Side-chain choices in a minibinder against an ArsR family regulator

How does a small helical protein grip a surface where aromatic rings lie among polar groups and charges of both signs? Covering nonpolar atoms is generally favorable, but polar atoms stripped of water need new partners. The target posing this problem is an ArsR family DNA-binding transcriptional regulator from Pseudomonadota.

Target sequence: MDTRNAAVKLEALGNPTRLALYRALVKAGHGGLSVGECQQRLQIASSTLSFHLKALIHAGLVAQERQSRTLICRANYDVMNALVGFLVDECCVEEQC

Starting minibinder, 86 residues: SKAIERLLADFARLTRAFLKEQGINKTPEEFLQSDISREILIGLLEYSAENAENPDLKAIVTQAYKDGDVSMARVLLEEAVILENQ

Here is the predicted structure of the unmutated complex.
């Protein structure tokens, strides 16, 4: 992950509604949440939720899969871990005593 | 869905009008592919909030402008271009 890629992801998370959505998906684990469950938790219009989800998907932070008649949304944990790792990598390596 | 398509058609119309007003001689697709500044995307959101005819779009772009949400602007633009290219 490079600085440009990380910046795109951080920009996507830099919205309170979208950050709350992302955190709900992270908490849900690998099973994810249905779109209906996301909407119920955030209590926003379905069209608004759709575009927030698309922003997270375009940033690579979320994946969506249809299971039968239901759309399941999942956080991409490998991407999440890479982003956190990028931010903390080489912490304090230039510090002198 | 047809509701999302009408919303995106309104955004495409607004994008074209905004580009003309700004003197940017690009199609929406060319604009999307350029290195768009945050300030221009915020301007597009403001223009769209003032001029949207679709009430769902108006709600979305008004909140996005209030929040400085350029990621929403990029998604709307990308989806509008996808719809036009089919």
């Amino acid at each position: 992950m490079d600085t440009r890629n990380a910046a795109v992801k951080l920009e996507a998370l830099g919205n309170p509604t979208r950050l709350a959505l992302y955190r709900a998906l992270v908490k849900a684990g690998h099973g994810g949440l249905s779109v209906g469950e996301c909407q119920q938790r955030l209590q926003i219009a379905s069209s608004t939720l759709s575009f927030h989800l698309k922003a997270l998907i375009h940033a690579g932070l979320v994946a969506q899969e249809r299971q039968s008649r239901t759309l399941i949304c999942r956080a991409n944990y490998d991407v999440m871990n890479a982003l956190v790792g990028f931010l903390v990598d080489e912490c304090c390596v230039e510090e002198q005593c | 869905s047809k509701a999302i398509e009408r919303l995106l058609a309104d955004f495409a119309r607004l994008t074209r009008a905004f580009l003309k007003e700004q003197g940017i001689n690009k199609t929406p697709e060319e604009f999307l592919q350029s290195d768009i500044s945050r300030e221009i995307l915020i301007g597009l959101l403001e223009y769209s909030a003032e001029n949207a005819e679709n009430p769902d779009l108006k709600a979305i772009v008004t909140q996005a402008y209030k929040d400085g949400d350029v990621s929403m602007a990029r998604v709307l633009l990308e989806e509008a271009v996808i719809l036009e290219n089919q």

All structures and binding effects here are computed, and only experiments could confirm them. Each variant is built on and compared with the current lead, initially the starting design. Replacements are always in the binder.

1. Q: Binder L7 in helix 1 and I60 in helix 4 both rest against target F51, and I60 also meets target T48. What do L7->V and I60->Q do together?
A: They are predicted to diminish binding sharply, and no reliable bound arrangement emerges. Shortening one side chain and making the other polar may spoil the ring's nonpolar cover, though their effects cannot be separated.

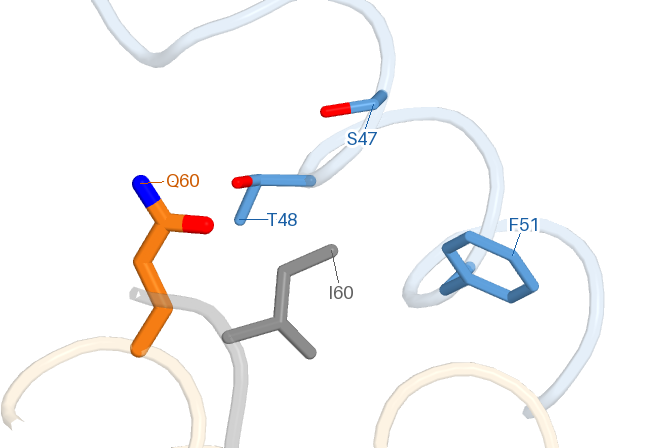
I60->Q is overlaid on the earlier pose near target S47, T48 and F51, with the old side chain gray, the new one orange and target residues blue. The close-ups each come from a single predicted structure, whose polar contacts are dashed; some don't hold up in repeat predictions, and the text doesn't count them.

2. Q: In helix 5, E79 lies against target F51 and K54. How does E79->W fare?
A: This replacement is predicted to diminish binding. Tryptophan keeps the contact with K54 but loses F51, and removing a negative charge beside the lysine probably adds to the cost.

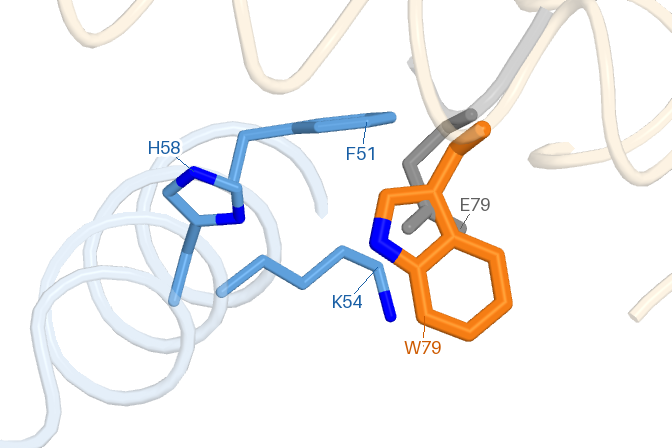
E79->W is shown with target F51, K54 and H58.

3. Q: Its neighbor E78 touches and hydrogen-bonds to target H58. What follows from E78->N?
A: Predicted binding is about the same, and the current lead stays. The shorter asparagine has no lasting target contact, but binder E79 gains a salt bridge to target K54, which may compensate.

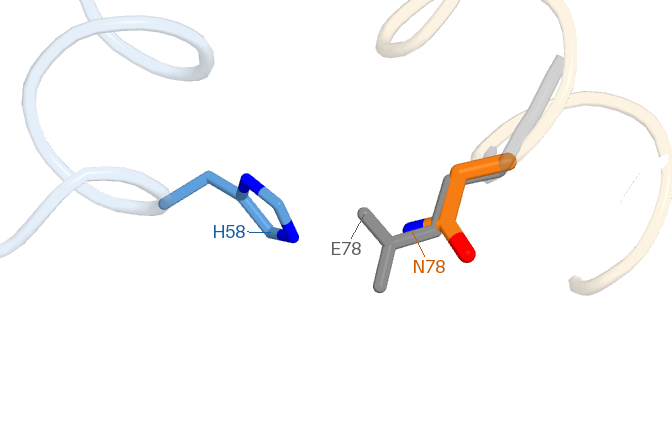
E78->N appears beside target H58.

4. Q: V61 in helix 4 makes no persistent contact with the target. Does V61->A matter?
A: It is predicted to boost binding greatly, and this variant becomes the current lead. Alanine has no persistent target contact either, and binder I60 loses touch with target T48. The contacts do not explain the gain; a smaller side chain might let the binder's helices settle differently.

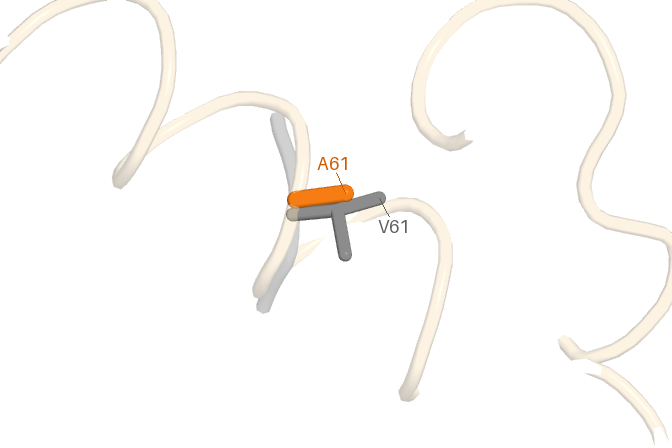
V61->A is shown with no target residue near enough to draw.

5. Q: Binder I60 now leans on target F51 alone. What happens with I60->W?
A: The replacement is predicted to diminish binding severely. Tryptophan finds no stable target contact, and binder L7 also loses F51. The bulky indole probably cannot fit among the side chains surrounding that ring.

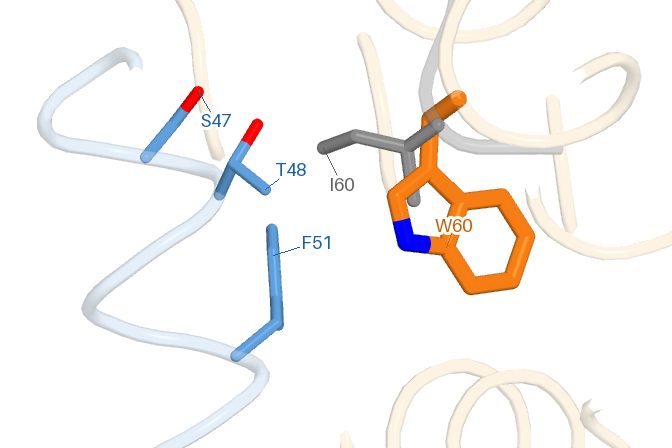
I60->W is drawn with target S47, T48 and F51.

6. Q: The binder's loop residue D69 hydrogen-bonds to target N15 and forms a salt bridge with target R18. What does D69->E do?
A: It is predicted to diminish binding greatly. The R18 bridge survives, but the N15 bond disappears and binder I60 leaves target F51, while binder R38 gains a bridge to target E11. One extra methylene apparently misplaces the carboxylate for serving both N15 and R18.

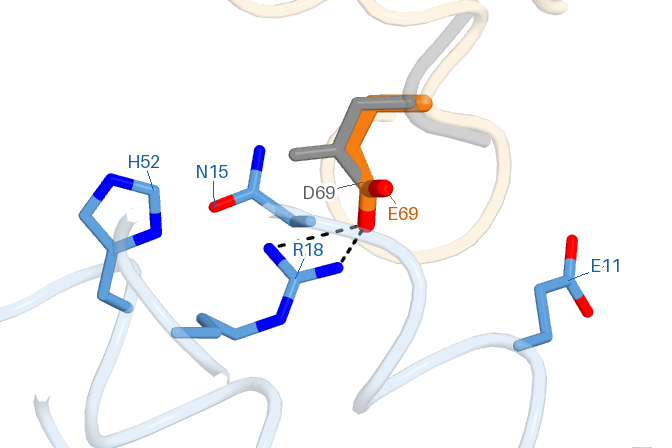
D69->E appears among target E11, N15, R18 and H52.

7. Q: Binder L7 and L76 contact target F51, while E78 only grazes target H58 in the current lead. How do L7->W, L76->V and E78->Y fare?
A: Together they are predicted to diminish binding markedly. W7 and V76 still meet F51, Y78 has no lasting target partner, and binder S71 gains a hydrogen bond to the backbone of target E11. The fit around F51 may be poorer, but no single replacement can be blamed.

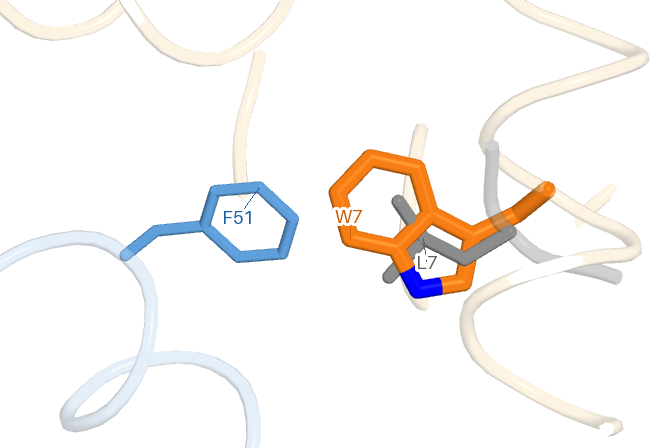
L7->W is shown beside target F51.

8. Q: D67 in helix 4 hydrogen-bonds to target N15. What comes of D67->N?
A: Binding is predicted to diminish steeply, and the model cannot place the binder with confidence. Asparagine is similar in size and can also form hydrogen bonds, so the original contact does not explain this result.

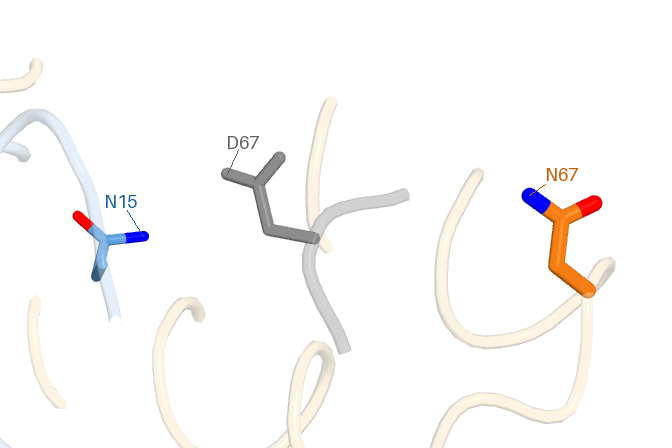
D67->N is overlaid on the earlier pose beside target N15.

9. Q: Binder I60 and L76 touch target F51, and S71 in helix 5 brushes target E11, A12, R18 and A55. What about I60->A, S71->M and L76->V?
A: This combination is predicted to diminish binding greatly. M71 settles against E11 and A12, and V76 retains F51, but A60 loses steady target contact. Binder V70 and E79 also lose E11 and F51, respectively. Thinner cover over F51 and crowding at position 71 could both contribute.

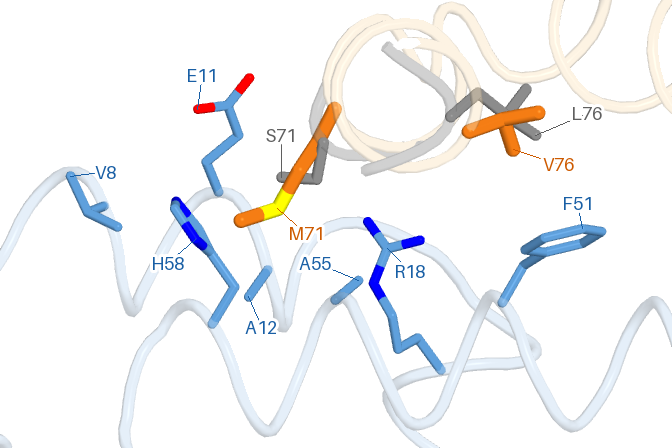
S71->M and L76->V are drawn with target residues including E11, A12, R18 and F51.

10. Q: V75 in helix 5 sits against target K54 and A55. How does V75->M compare?
A: Methionine is predicted to diminish binding substantially. It keeps K54 and reaches target H58 but gives up A55, suggesting that a long, flexible chain fills this spot less well than a compact, branched one.

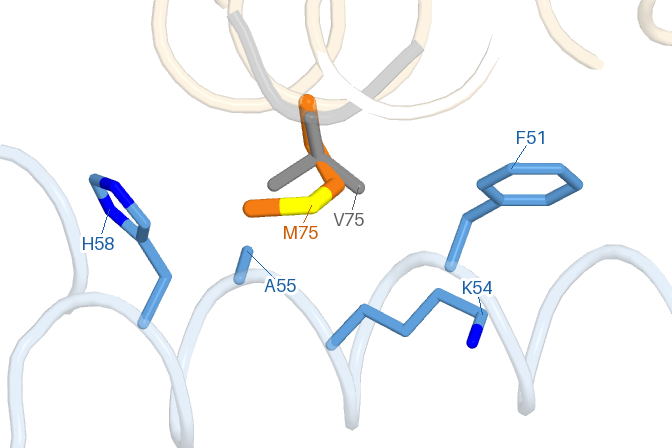
V75->M appears with target F51, K54, A55 and H58.

11. Q: I4 in helix 1 skims target S50 and F51, and binder S71 lightly meets target E11, A12, R18 and A55. What do I4->E and S71->A bring?
A: The pair is predicted to boost binding, and both are carried forward. E4 hydrogen-bonds to S50 and forms a salt bridge with target K54, while A71 rests on E11. Binder D56 and I60 gain contact with target S47, and I60 regains target T48. The new polar pairings plausibly help, although neither replacement is tested alone.

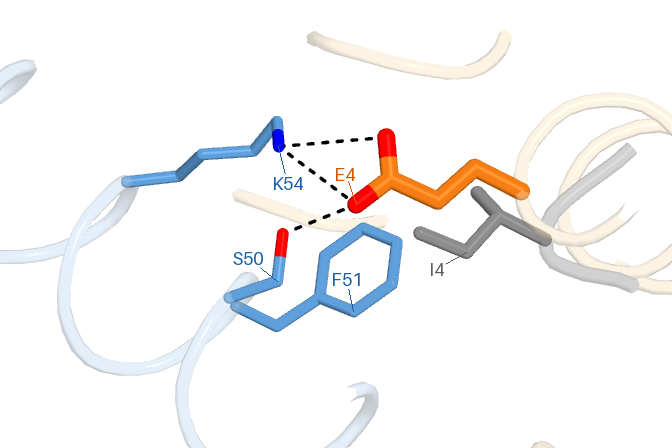
I4->E is shown with target S50, F51 and K54.

12. Q: Binder D69 engages target N15 and R18, and A71 touches target E11. What is the effect of D69->L with A71->N?
A: They are predicted to diminish binding drastically, leaving no dependable model of the complex. Leucine's side chain can supply neither the hydrogen bond nor the salt bridge, a likely cause, though asparagine may contribute too.

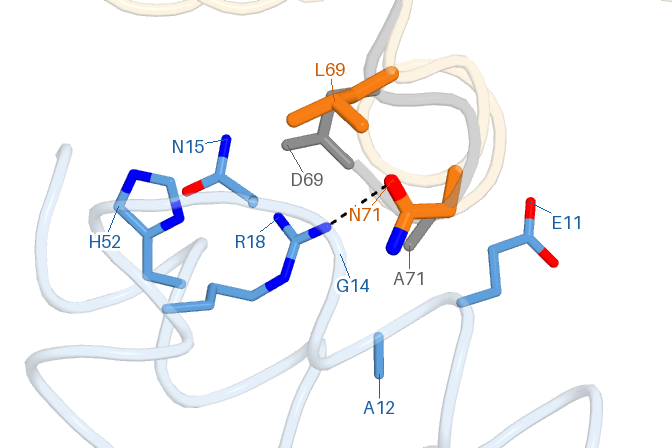
D69->L and A71->N appear near target E11, A12, N15 and R18.

13. Q: In the current lead, E78 again touches and hydrogen-bonds to target H58. Does E78->D change anything?
A: Predicted binding is essentially unchanged, and the replacement is not kept. Aspartate touches H58 without the hydrogen bond, which suggests that this bond is worth little.

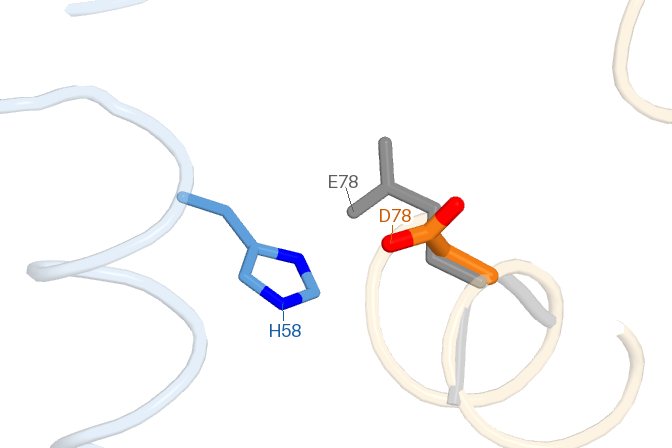
E78->D is drawn beside target H58.

14. Q: E46 in helix 3 has no lasting target contact. What does the charge reversal E46->K do?
A: It is predicted to boost binding and joins the current lead. Lysine also lacks a steady target partner, so contacts offer no explanation. Altered electrostatics within the binder or at longer range is one possibility.

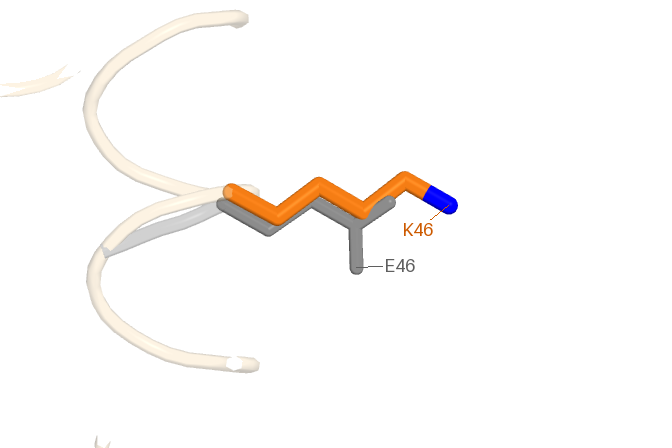
E46->K is shown with no target residue within drawing distance.

15. Q: Binder D69 still pairs with target N15 and R18. What does the charge reversal D69->K do?
A: Here binding is predicted to diminish sharply, with no trustworthy placement of the binder. Lysine removes the carboxylate and would put a positive charge near R18, probably turning attraction into repulsion.

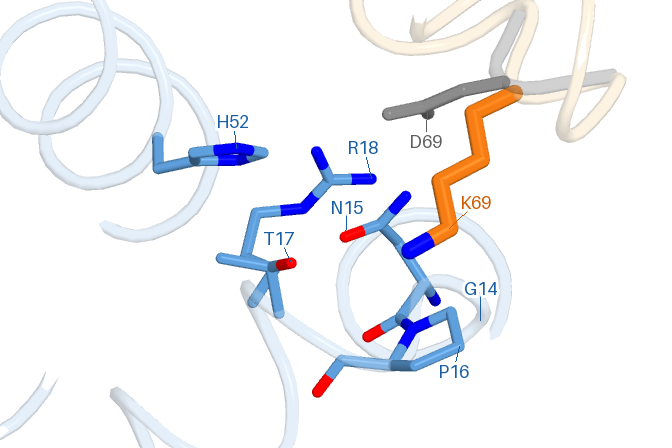
D69->K is overlaid on the earlier pose near target N15, P16, R18 and H52.

16. Q: R74 in helix 5 forms a salt bridge with target E11, and V75 now touches target K54, A55 and H58. How do R74->K and V75->Q fare?
A: The two are predicted to diminish binding greatly. K74 preserves the bridge, but Q75 meets only K54 and A55, and binder E79 loses a hydrogen bond to H58. A polar amide may suit this spot poorly, though a cost from lysine cannot be excluded.

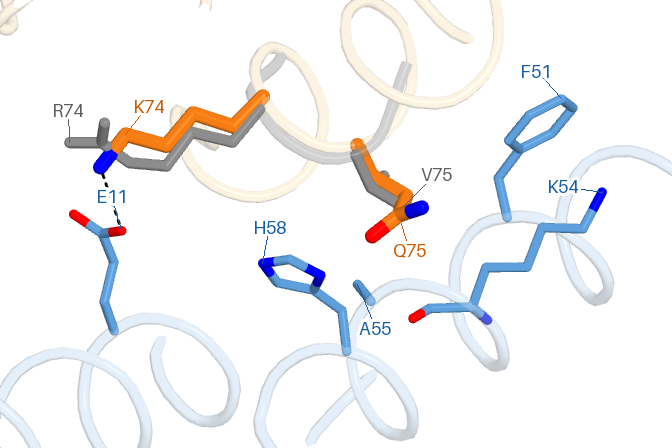
V75->Q and R74->K are shown with target E11, K54, A55 and H58.

17. Q: Along helix 5, V70 contacts target E11, V75 contacts target K54, A55 and H58, and E78 hydrogen-bonds to H58. What follows from V70->P, V75->I and E78->I?
A: The trio is predicted to boost binding and gives the new current lead. P70 and I75 keep the same partners, and I78 lies against H58, which loses its hydrogen bonds to binder positions 78 and 79. Proline may steady the start of the helix and the isoleucines may add nonpolar cover, but their shares are unknown.

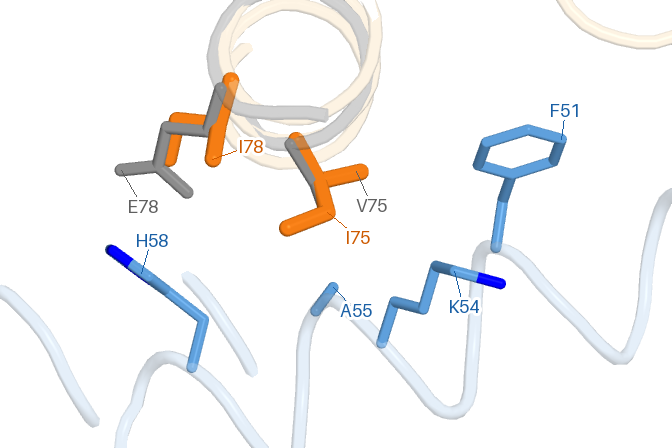
V75->I and E78->I appear with target F51, K54, A55 and H58.

18. Q: Binder I75 spans target K54, A55 and H58. What happens with I75->H?
A: Histidine is predicted to diminish binding heavily. It retains only A55, while binder E4 loses target F51 and binder D56 loses target S47. The flat, polar ring probably fits badly enough to shift other parts of the interface.

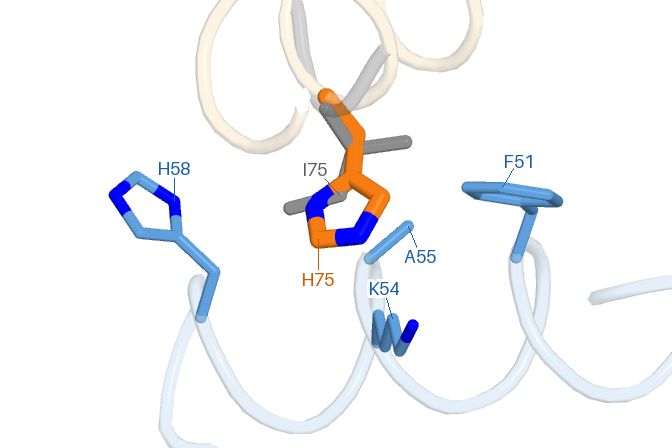
I75->H is drawn with target F51, K54, A55 and H58.

19. Q: Binder D67 hydrogen-bonds to target N15 and touches target P16. How does D67->T compare?
A: Predicted binding holds roughly level, and D67 stays. Threonine loses P16 but keeps the N15 bond, suggesting that a negative charge is dispensable here. Loss of charge alone is therefore unlikely to explain the asparagine result.

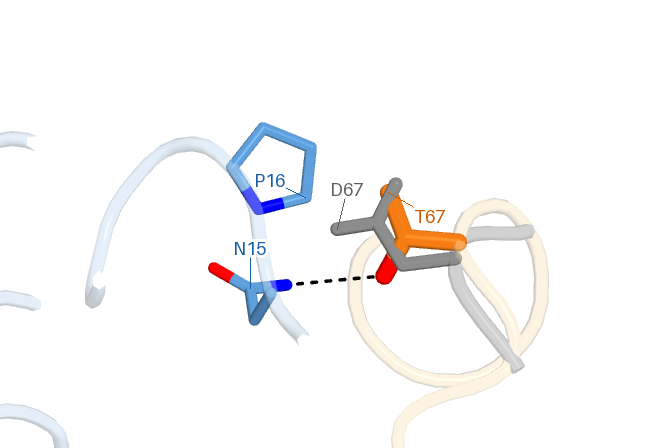
D67->T is shown beside target N15 and P16.

The best design overall is variant 17. It carries I4->E, E46->K, V61->A, V70->P, S71->A, V75->I and E78->I, which together are predicted to boost binding greatly over the start, with a confidently modelled interface.

Final sequence: SKAEERLLADFARLTRAFLKEQGINKTPEEFLQSDISREILIGLLKYSAENAENPDLKAIATQAYKDGDPAMARILLIEAVILENQ

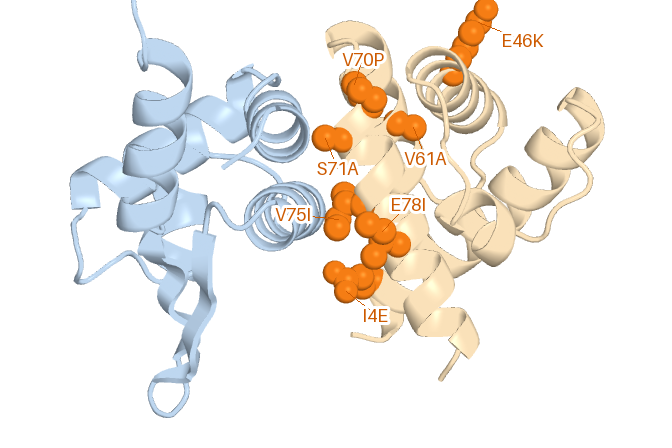
The whole final complex shows the target in pale blue, the binder in pale orange and the side chains that differ from the start as orange spheres.

The predictions favor a nonpolar cradle for target F51, built from binder L7, L8, I60, M72 and L76 and bordered by E79. Beside it, they favor a branched aliphatic residue at binder position 75, against target K54, A55 and H58. The main polar anchor appears to be binder D69, whose length and charge suit target N15 and R18, supported by aspartate or threonine at position 67. In the best model, binder E4 pairs with target S50 and K54, and binder R74 with target E11, which binder P70 and A71 also touch. Binder position 78 is fairly tolerant, and away from the interface A61 and K46 are preferred.

The predictions argue against replacing binder D69, even with glutamate, and against tryptophan at 60 or 79, asparagine at 67, and methionine or histidine at 75.